Biochemist: The target is a NIPSNAP family containing protein from Pseudomonadota, and the binder is an 84-residue minibinder.

Target sequence: MIYELRTYRAVPGRLPDVTARLRERILPIWARLGIRQSGFWTTLIGESDAHLIFMLAWDSLAEREVKWQAFLDDPEWHQVRIDTESNGPIIANITNELLVPTDFSALK

Starting design: SGELLEELRIPLDEEEDYFLEVEVFDAEAYDYDGEPLVLVEFQVVNKRGMPLVQNYFEISESDADAFIESLVEQGKRLAARIKQ

Structure prediction before any mutation:
Amino acid sequence: MIYELRTYRAVPGRLPDVTARLRERILPIWARLGIRQSGFWTTLIGESDAHLIFMLAWDSLAEREVKWQAFLDDPEWHQVRIDTESNGPIIANITNELLVPTDFSALK
Amino acid sequence: SGELLEELRIPLDEEEDYFLEVEVFDAEAYDYDGEPLVLVEFQVVNKRGMPLVQNYFEISESDADAFIESLVEQGKRLAARIKQ
């Protein structure tokens, strides 16, 4: 398994819009494309209260390359982005890490 | 961040299917020892431009070359793993 930790850093004041888009519009698209998530978090104490942090799960980097590209090319995603960013962008910055579990990880 | 100081696009494999892209900005700040900081923004992309990895770090200007070399080596290992 490969895990991907993603951090979406929202434009100030727009975190509710980021979480709503993910819950209502993006998760159904990922389900259709077979993109698996392992959890979503917001920050209780940390760098910023404007972050959405989440984990994706991949059987391989090859799976990721195919499915993530399919998401980026997806016409429904393009329309969702137009709809939800009509008053400007809602995400200021995205970072990610591609992770391999250790042999002692509960999540493997 | 401030002024763009450097911009790089480095192939990570012989077939040039993957690239490291780096932008280095003046962070307009200093570390605890008074050394200038830079913001190193980087991504690993495939030839279609899809990001595999995107991140950034604020580090001392004097460490930037070594850090970028480390990113190149990490990127080459990533490219090799994808092609296995």

How does this design sit on the target?

Structural biologist: The structures are computed, so every effect on binding is a prediction, not a measurement. The binder's fourth strand pairs with a target strand through backbone hydrogen bonds to target Asn96, laying side chains against target Thr95 and Leu98. The preceding loop meets a target helix, where binder Met50 nestles among target Glu65, Trp68, Gln69 and Leu72, and binder Arg48 forms a salt bridge with target Asp73. Binder Tyr18 and Asn46 both hydrogen-bond to target Glu65, while the binder's helix rests Arg81 and Ile82 on target Leu61.

Biochemist: What happens when the binder carries p.Tyr18Phe + p.Met50Trp + p.Tyr56Arg?

Structural biologist: That variant ranks far worse than the start. Binder Phe18 lacks the hydroxyl that bonded to target Glu65, and the bulky Trp50 gives up target Glu65 and Trp68 while reaching Asp73. Binder Arg56 loses tyrosine's hydrogen bond to target Arg9. Any of the three could contribute.

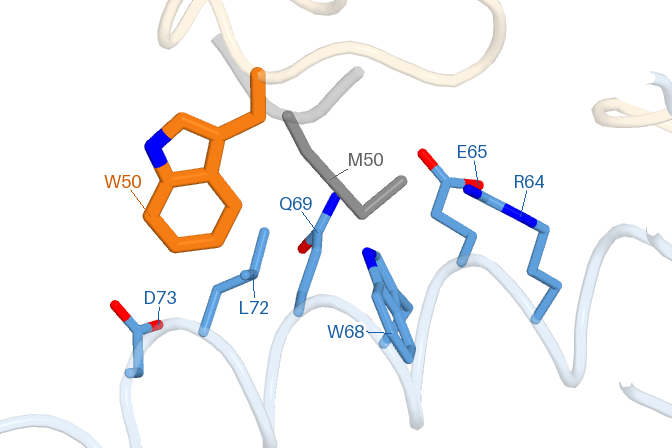
The p.Met50Trp site, with the old side chain gray, the new one orange, and target residues including Glu65, Trp68 and Leu72 blue. Each close-up shows one of several predicted models, with close polar atoms joined by dashes; a bond that most other predictions lack is treated as absent in the text.

Biochemist: And p.Leu52Phe on the starting design?

Structural biologist: Predicted affinity is higher, making this the best design so far. Binder Phe52 keeps the backbone hydrogen bond to target Asn96 and adds packing against target Glu65, probably because the ring covers more surface than leucine. Binder Leu78 also comes to rest on target Leu61.

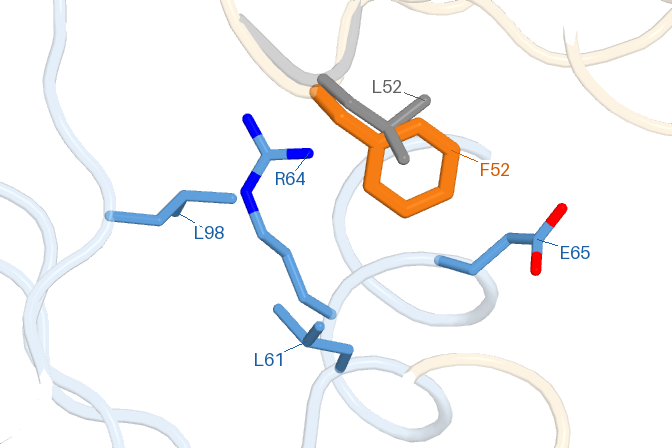
The p.Leu52Phe site with target Leu61, Arg64, Glu65 and Leu98.

Biochemist: With Phe52 carried forward, what does p.Asn55Ile + p.Tyr56Phe do?

Structural biologist: The predicted effect is strongly negative. Binder Asn55 lay against target Thr95, which Ile55 only grazes. Binder Phe56 still meets target Arg9, Asn93 and Thr95, but without the hydrogen bond. Binder Val53 and Leu78 lose their packing too, suggesting that the pair unsettles the wider fit.

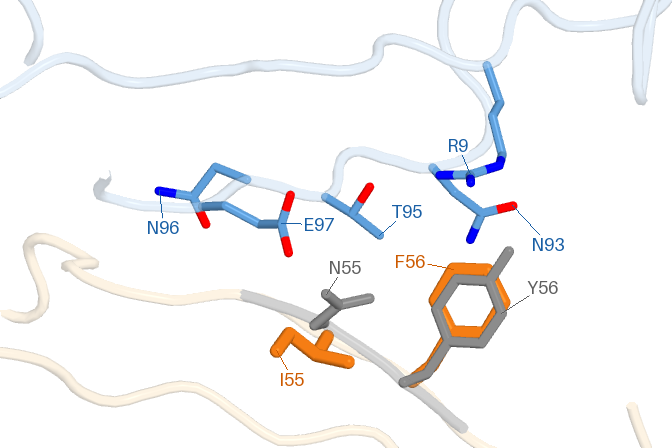
Mutations p.Asn55Ile + p.Tyr56Phe beside target Arg9, Asn93 and Thr95.

Biochemist: How about p.Asn46Asp + p.Met50Glu + p.Pro51Leu?

Structural biologist: It ranks far worse than the best design so far. Binder Asp46 loses the hydrogen bond to target Glu65, and binder Glu50 replaces methionine's packing with a negative charge near that same glutamate. Binder Leu51 loses the backbone bond to target Arg64. Charge repulsion is plausibly part of the cost.

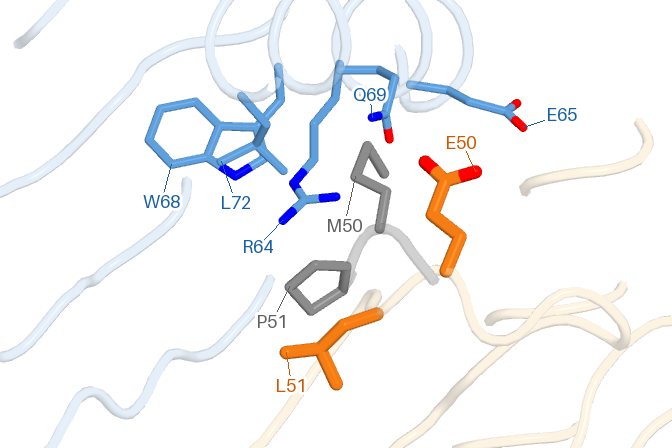
Mutations p.Met50Glu + p.Pro51Leu with target Arg64, Glu65 and Trp68.

Biochemist: What comes of p.Val53Lys + p.Tyr56Lys?

Structural biologist: Predicted affinity is much lower. Binder Lys53 abandons valine's hydrophobic contact with target Leu98, while binder Lys56 puts a positive charge beside target Arg9, where tyrosine made a hydrogen bond. Both look poorly matched, though their effects can't be separated.

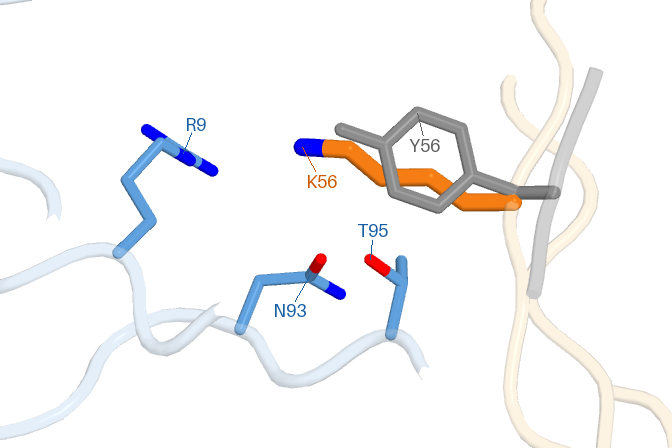
The p.Tyr56Lys site with target Arg9, Asn93 and Thr95.

Biochemist: And p.Ile82Pro, in the binder's helix?

Structural biologist: It is far inferior by the score. Binder Ile82 sat against target Leu61, but the variant can't be placed reliably on the target, so its contacts are unknown. Proline lacks a backbone amide hydrogen and may distort the helix.

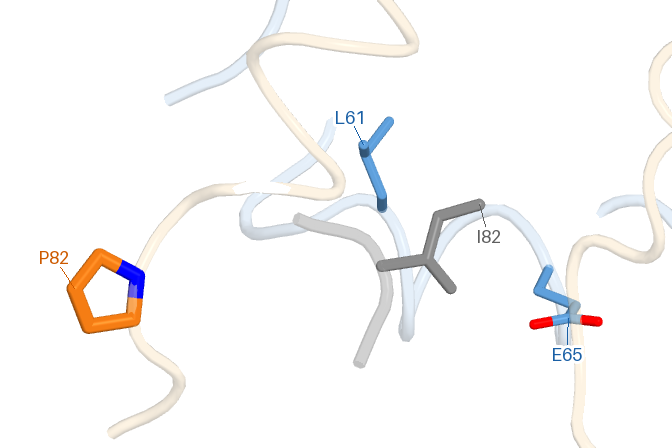
The p.Ile82Pro variant overlaid on the earlier design's pose, with target Leu61 and Glu65.

Biochemist: What does p.Asn46Ile do in the third strand?

Structural biologist: This variant ranks far worse. Isoleucine can't reproduce asparagine's hydrogen bond to target Glu65, and nearby binder Arg48 loses target Gln69 and Asp73. New contacts from binder Phe52 and Gln54 don't compensate. Since Asp46 also lost that bond, I infer that a neutral hydrogen-bond donor suits this position.

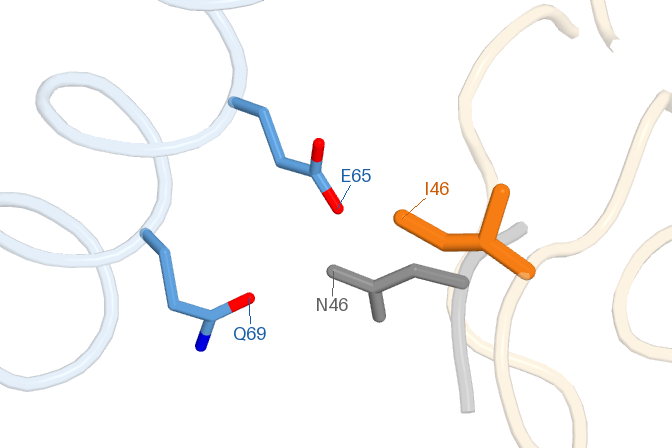
The p.Asn46Ile site beside target Glu65 and Gln69.

Biochemist: How does p.Arg48Lys + p.Phe52Leu fare?

Structural biologist: Its predicted effect is negative. Binder Lys48 keeps the charge, yet loses the salt bridge to target Asp73 and only brushes target Gln69. Restoring binder Leu52 removes the ring's contact with target Glu65, and undoing that earlier gain might be explanation enough.

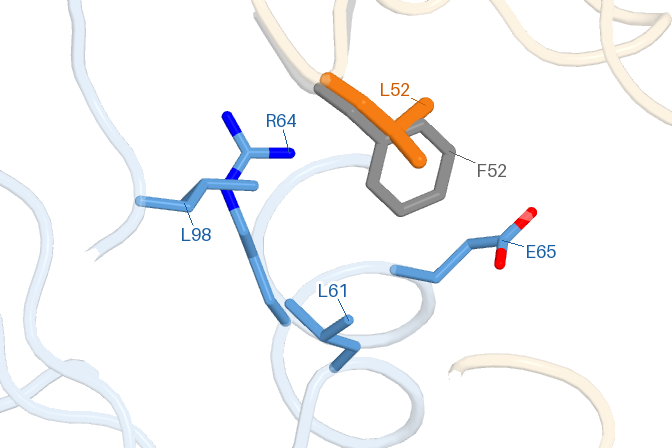
The p.Phe52Leu site with target Leu61, Arg64, Glu65 and Leu98.

Biochemist: What about p.Leu78Val?

Structural biologist: Predicted affinity is lower. On the binder's helix, valine seems too short to reach target Leu61 as leucine did. Binder Tyr18 and Phe52 also come away from target Glu65, and new hydrogen bonds to target Asn93 and Arg6 don't make up the difference.

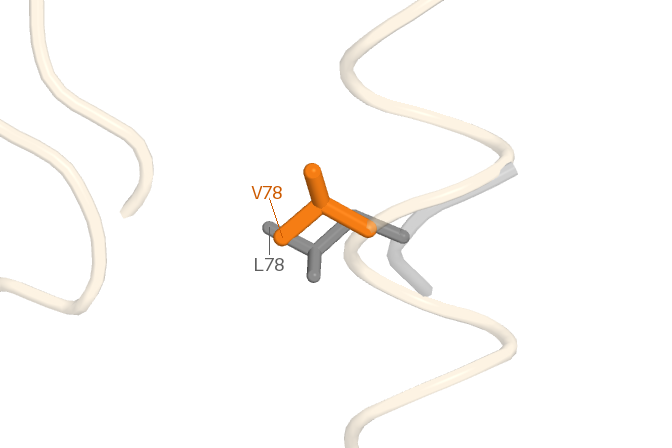
The p.Leu78Val site, with the old binder overlaid on the new pose.

Biochemist: And p.Gln54Val, in the fourth strand?

Structural biologist: It ranks about the same, so Gln54 stays. Both residues hydrogen-bond to target Asn96 through the binder's backbone, which probably explains why valine, a good strand former, is tolerated.

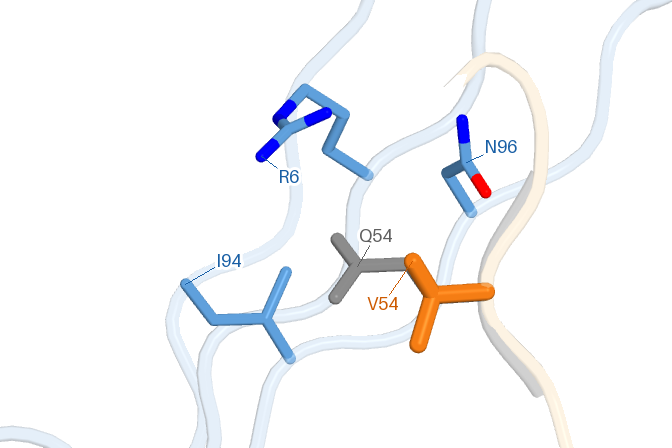
The p.Gln54Val site with target Arg6, Ile94 and Asn96.

Biochemist: What is the effect of p.Tyr56His?

Structural biologist: Predicted affinity is essentially unchanged, and the mutation isn't kept. The smaller binder His56 loses the hydrogen bond to target Arg9 and merely skims target Asn93 and Thr95. Tyrosine's contacts there apparently add little overall.

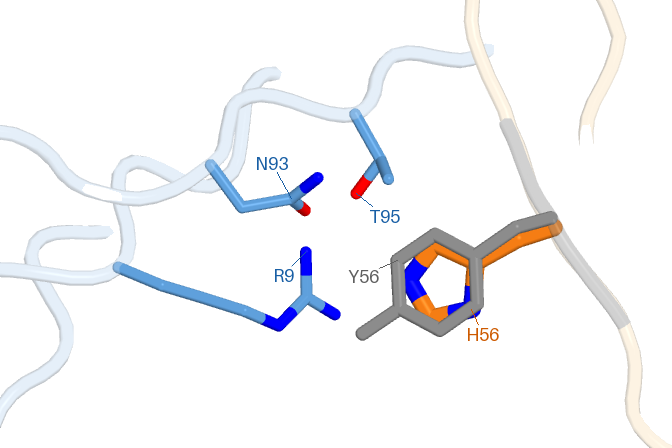
The p.Tyr56His site beside target Arg9, Asn93 and Thr95.

Biochemist: How does p.Gln54Glu + p.Arg81Tyr compare?

Structural biologist: It is inferior by the score. Binder Glu54 gains a salt bridge with target Arg6, and binder Tyr81 reaches target Ile2 as well as Leu61. However, binder Tyr18, Val53 and Leu78 all lose packing, so the new contacts may come at the expense of more useful ones.

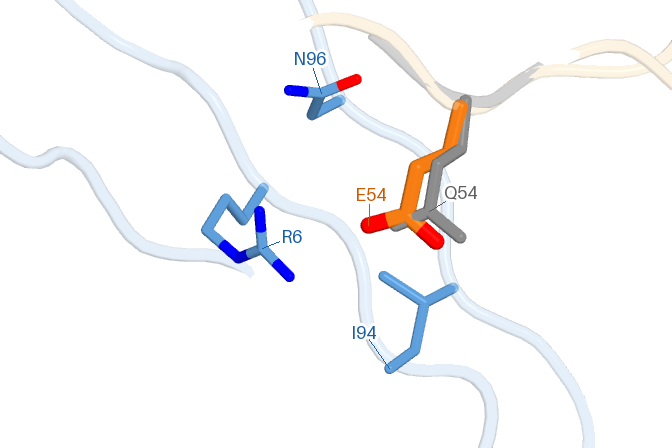
The p.Gln54Glu site with target Arg6, Ile94 and Asn96.

Biochemist: What happens with p.Tyr18Arg + p.Pro51Glu + p.Arg81Met?

Structural biologist: That combination ranks far worse. The original residues contacted target Glu65, Arg64 and Leu61, respectively. The variant has no trustworthy binding arrangement, so contacts can't tell us which mutation is responsible.

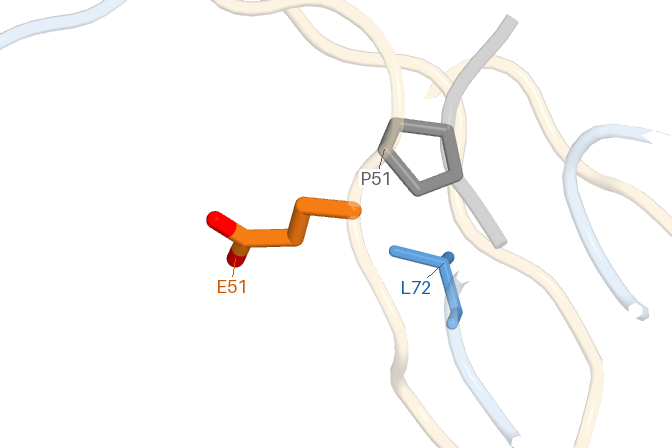
The p.Pro51Glu site, with the variant overlaid on the earlier design's pose near target Leu72.

Biochemist: And p.Tyr56Phe + p.Ile82Ala?

Structural biologist: The predicted effect is positive, and both join Phe52 in the best design so far. Binder Phe56 keeps target Thr95 while letting go of Arg9 and Asn93, and the small, helix-friendly Ala82 still meets target Leu61. Binder Asn55 gains a hydrogen bond to the backbone of target Asn96. The strands may fit together better, but neither mutation can take sole credit.

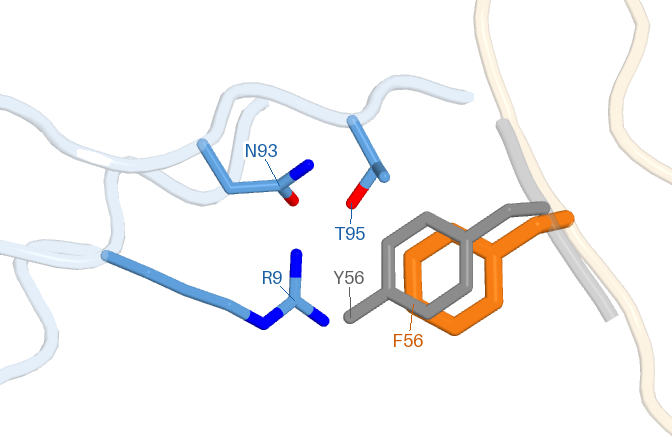
The p.Tyr56Phe site with target Arg9, Asn93 and Thr95.

Biochemist: On that design, what does p.Gln74Arg do?

Structural biologist: It ranks worse. Neither side chain at this binder helix position touches the target consistently, so direct contacts don't explain it. Elsewhere, binder Val53 leaves target Leu98 and binder Asn55 loses its new hydrogen bond, hinting at an indirect effect.

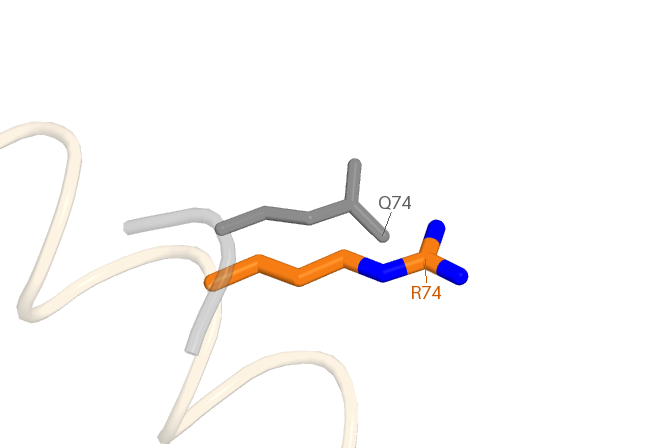
A close-up of p.Gln74Arg on the binder.

Biochemist: What about p.Phe57Lys + p.Gln74Arg + p.Arg81Met?

Structural biologist: This variant is superior by the score, and all three mutations enter the best design so far. Binder Met81 lies against target Leu61, as arginine did, while binder Ala82 loses that contact. Binder positions 57, in the fourth strand, and 74 make no lasting target contact before or after. Methionine may suit a leucine partner better, but the contacts don't settle the cause, and Arg74 alone was unfavorable.

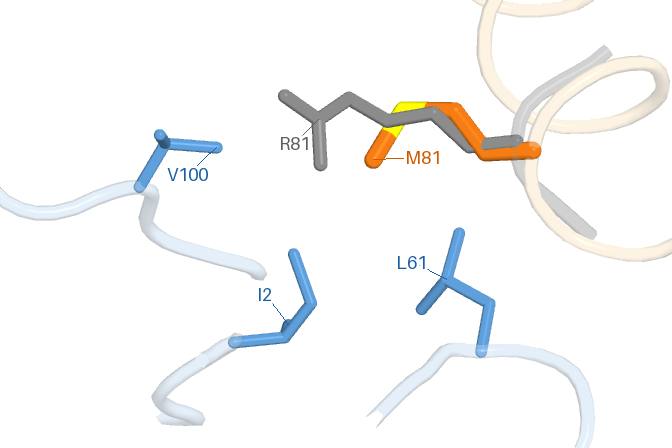
The p.Arg81Met site with target Ile2, Leu61 and Val100.

Biochemist: How does p.Arg48Glu + p.Met50Ala fare from there?

Structural biologist: Predicted affinity is much lower. Binder Glu48 loses target Gln69 and Asp73, the latter now sharing its charge. Binder Ala50 retains only a glancing contact with target Gln69, where methionine spanned the patch from Glu65 to Leu72. Together they strip away much of the loop's contact with the target helix.

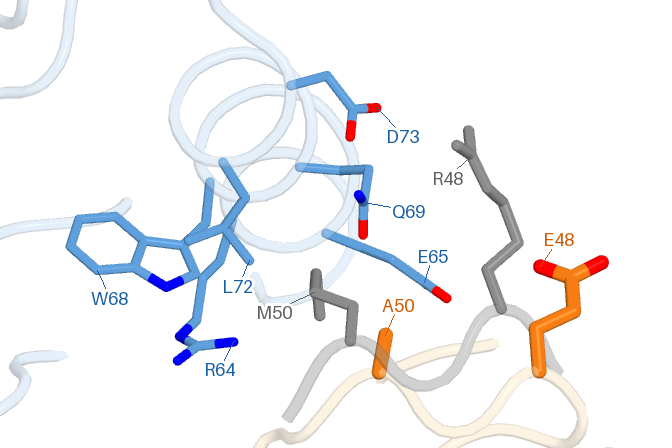
Mutations p.Arg48Glu + p.Met50Ala with target Glu65, Trp68, Gln69, Leu72 and Asp73.

Biochemist: And p.Val53Ser + p.Asn55His?

Structural biologist: The predicted effect is negative. Small, polar binder Ser53 loses valine's contact with target Leu98. Binder His55 keeps target Thr95 and adds Glu97, but no longer bonds to the backbone of target Asn96. Either loss could matter.

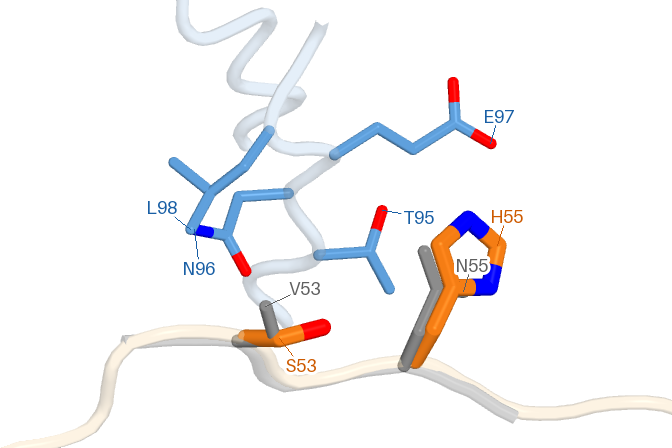
Mutations p.Val53Ser + p.Asn55His beside target Thr95, Asn96, Glu97 and Leu98.

Biochemist: What does p.Arg48Thr do?

Structural biologist: It ranks about level, so Arg48 stays. Binder Thr48 trades arginine's packing and its salt bridge with target Asp73 for a hydrogen bond to target Gln69. The salt bridge therefore seems replaceable, which cautions against blaming its loss alone in the earlier variants.

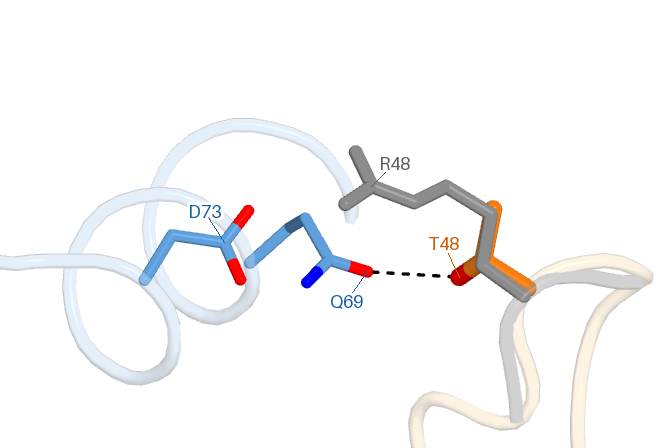
The p.Arg48Thr site with target Gln69 and Asp73.

Biochemist: Which design is best overall?

Structural biologist: The one carrying p.Leu52Phe + p.Tyr56Phe + p.Phe57Lys + p.Gln74Arg + p.Arg81Met + p.Ile82Ala. It ranks far better than the start, and its interface is predicted with confidence.

Final design: SGELLEELRIPLDEEEDYFLEVEVFDAEAYDYDGEPLVLVEFQVVNKRGMPFVQNFKEISESDADAFIESLVERGKRLAAMAKQ

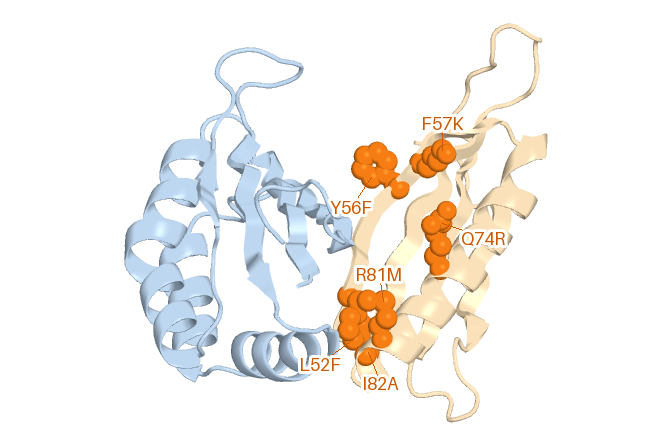
The whole final complex, with the target pale blue, the binder pale orange, and side chains that differ from the start as orange spheres.

Biochemist: So what does this target want from a binder?

Structural biologist: The predictions favor a strand paired with target Asn96, together with close packing around target Glu65 and Leu61. At target Glu65, they favor neutral hydrogen-bond donors, binder Tyr18 and Asn46, alongside the flexible, hydrophobic Met50 and the aromatic Phe52, the only gain traced to a single mutation.

Along the binder's strand, they favor hydrophobic Val53 against target Leu98, Asn55 bonding to the target backbone, and an uncharged ring at position 56 near target Thr95. On the binder's helix, Leu78 and Met81 give target Leu61 nonpolar partners with enough reach, while position 82 can be small. Binder position 54 tolerates valine, and 48 tolerates threonine.

The predictions argue against proline at binder position 82, valine at 78 and isoleucine at 46. Less directly, since these came in combinations, they disfavor acidic residues near target Glu65, basic ones near target Arg9, polar replacements for binder Val53, and a much larger or smaller side chain in place of binder Met50.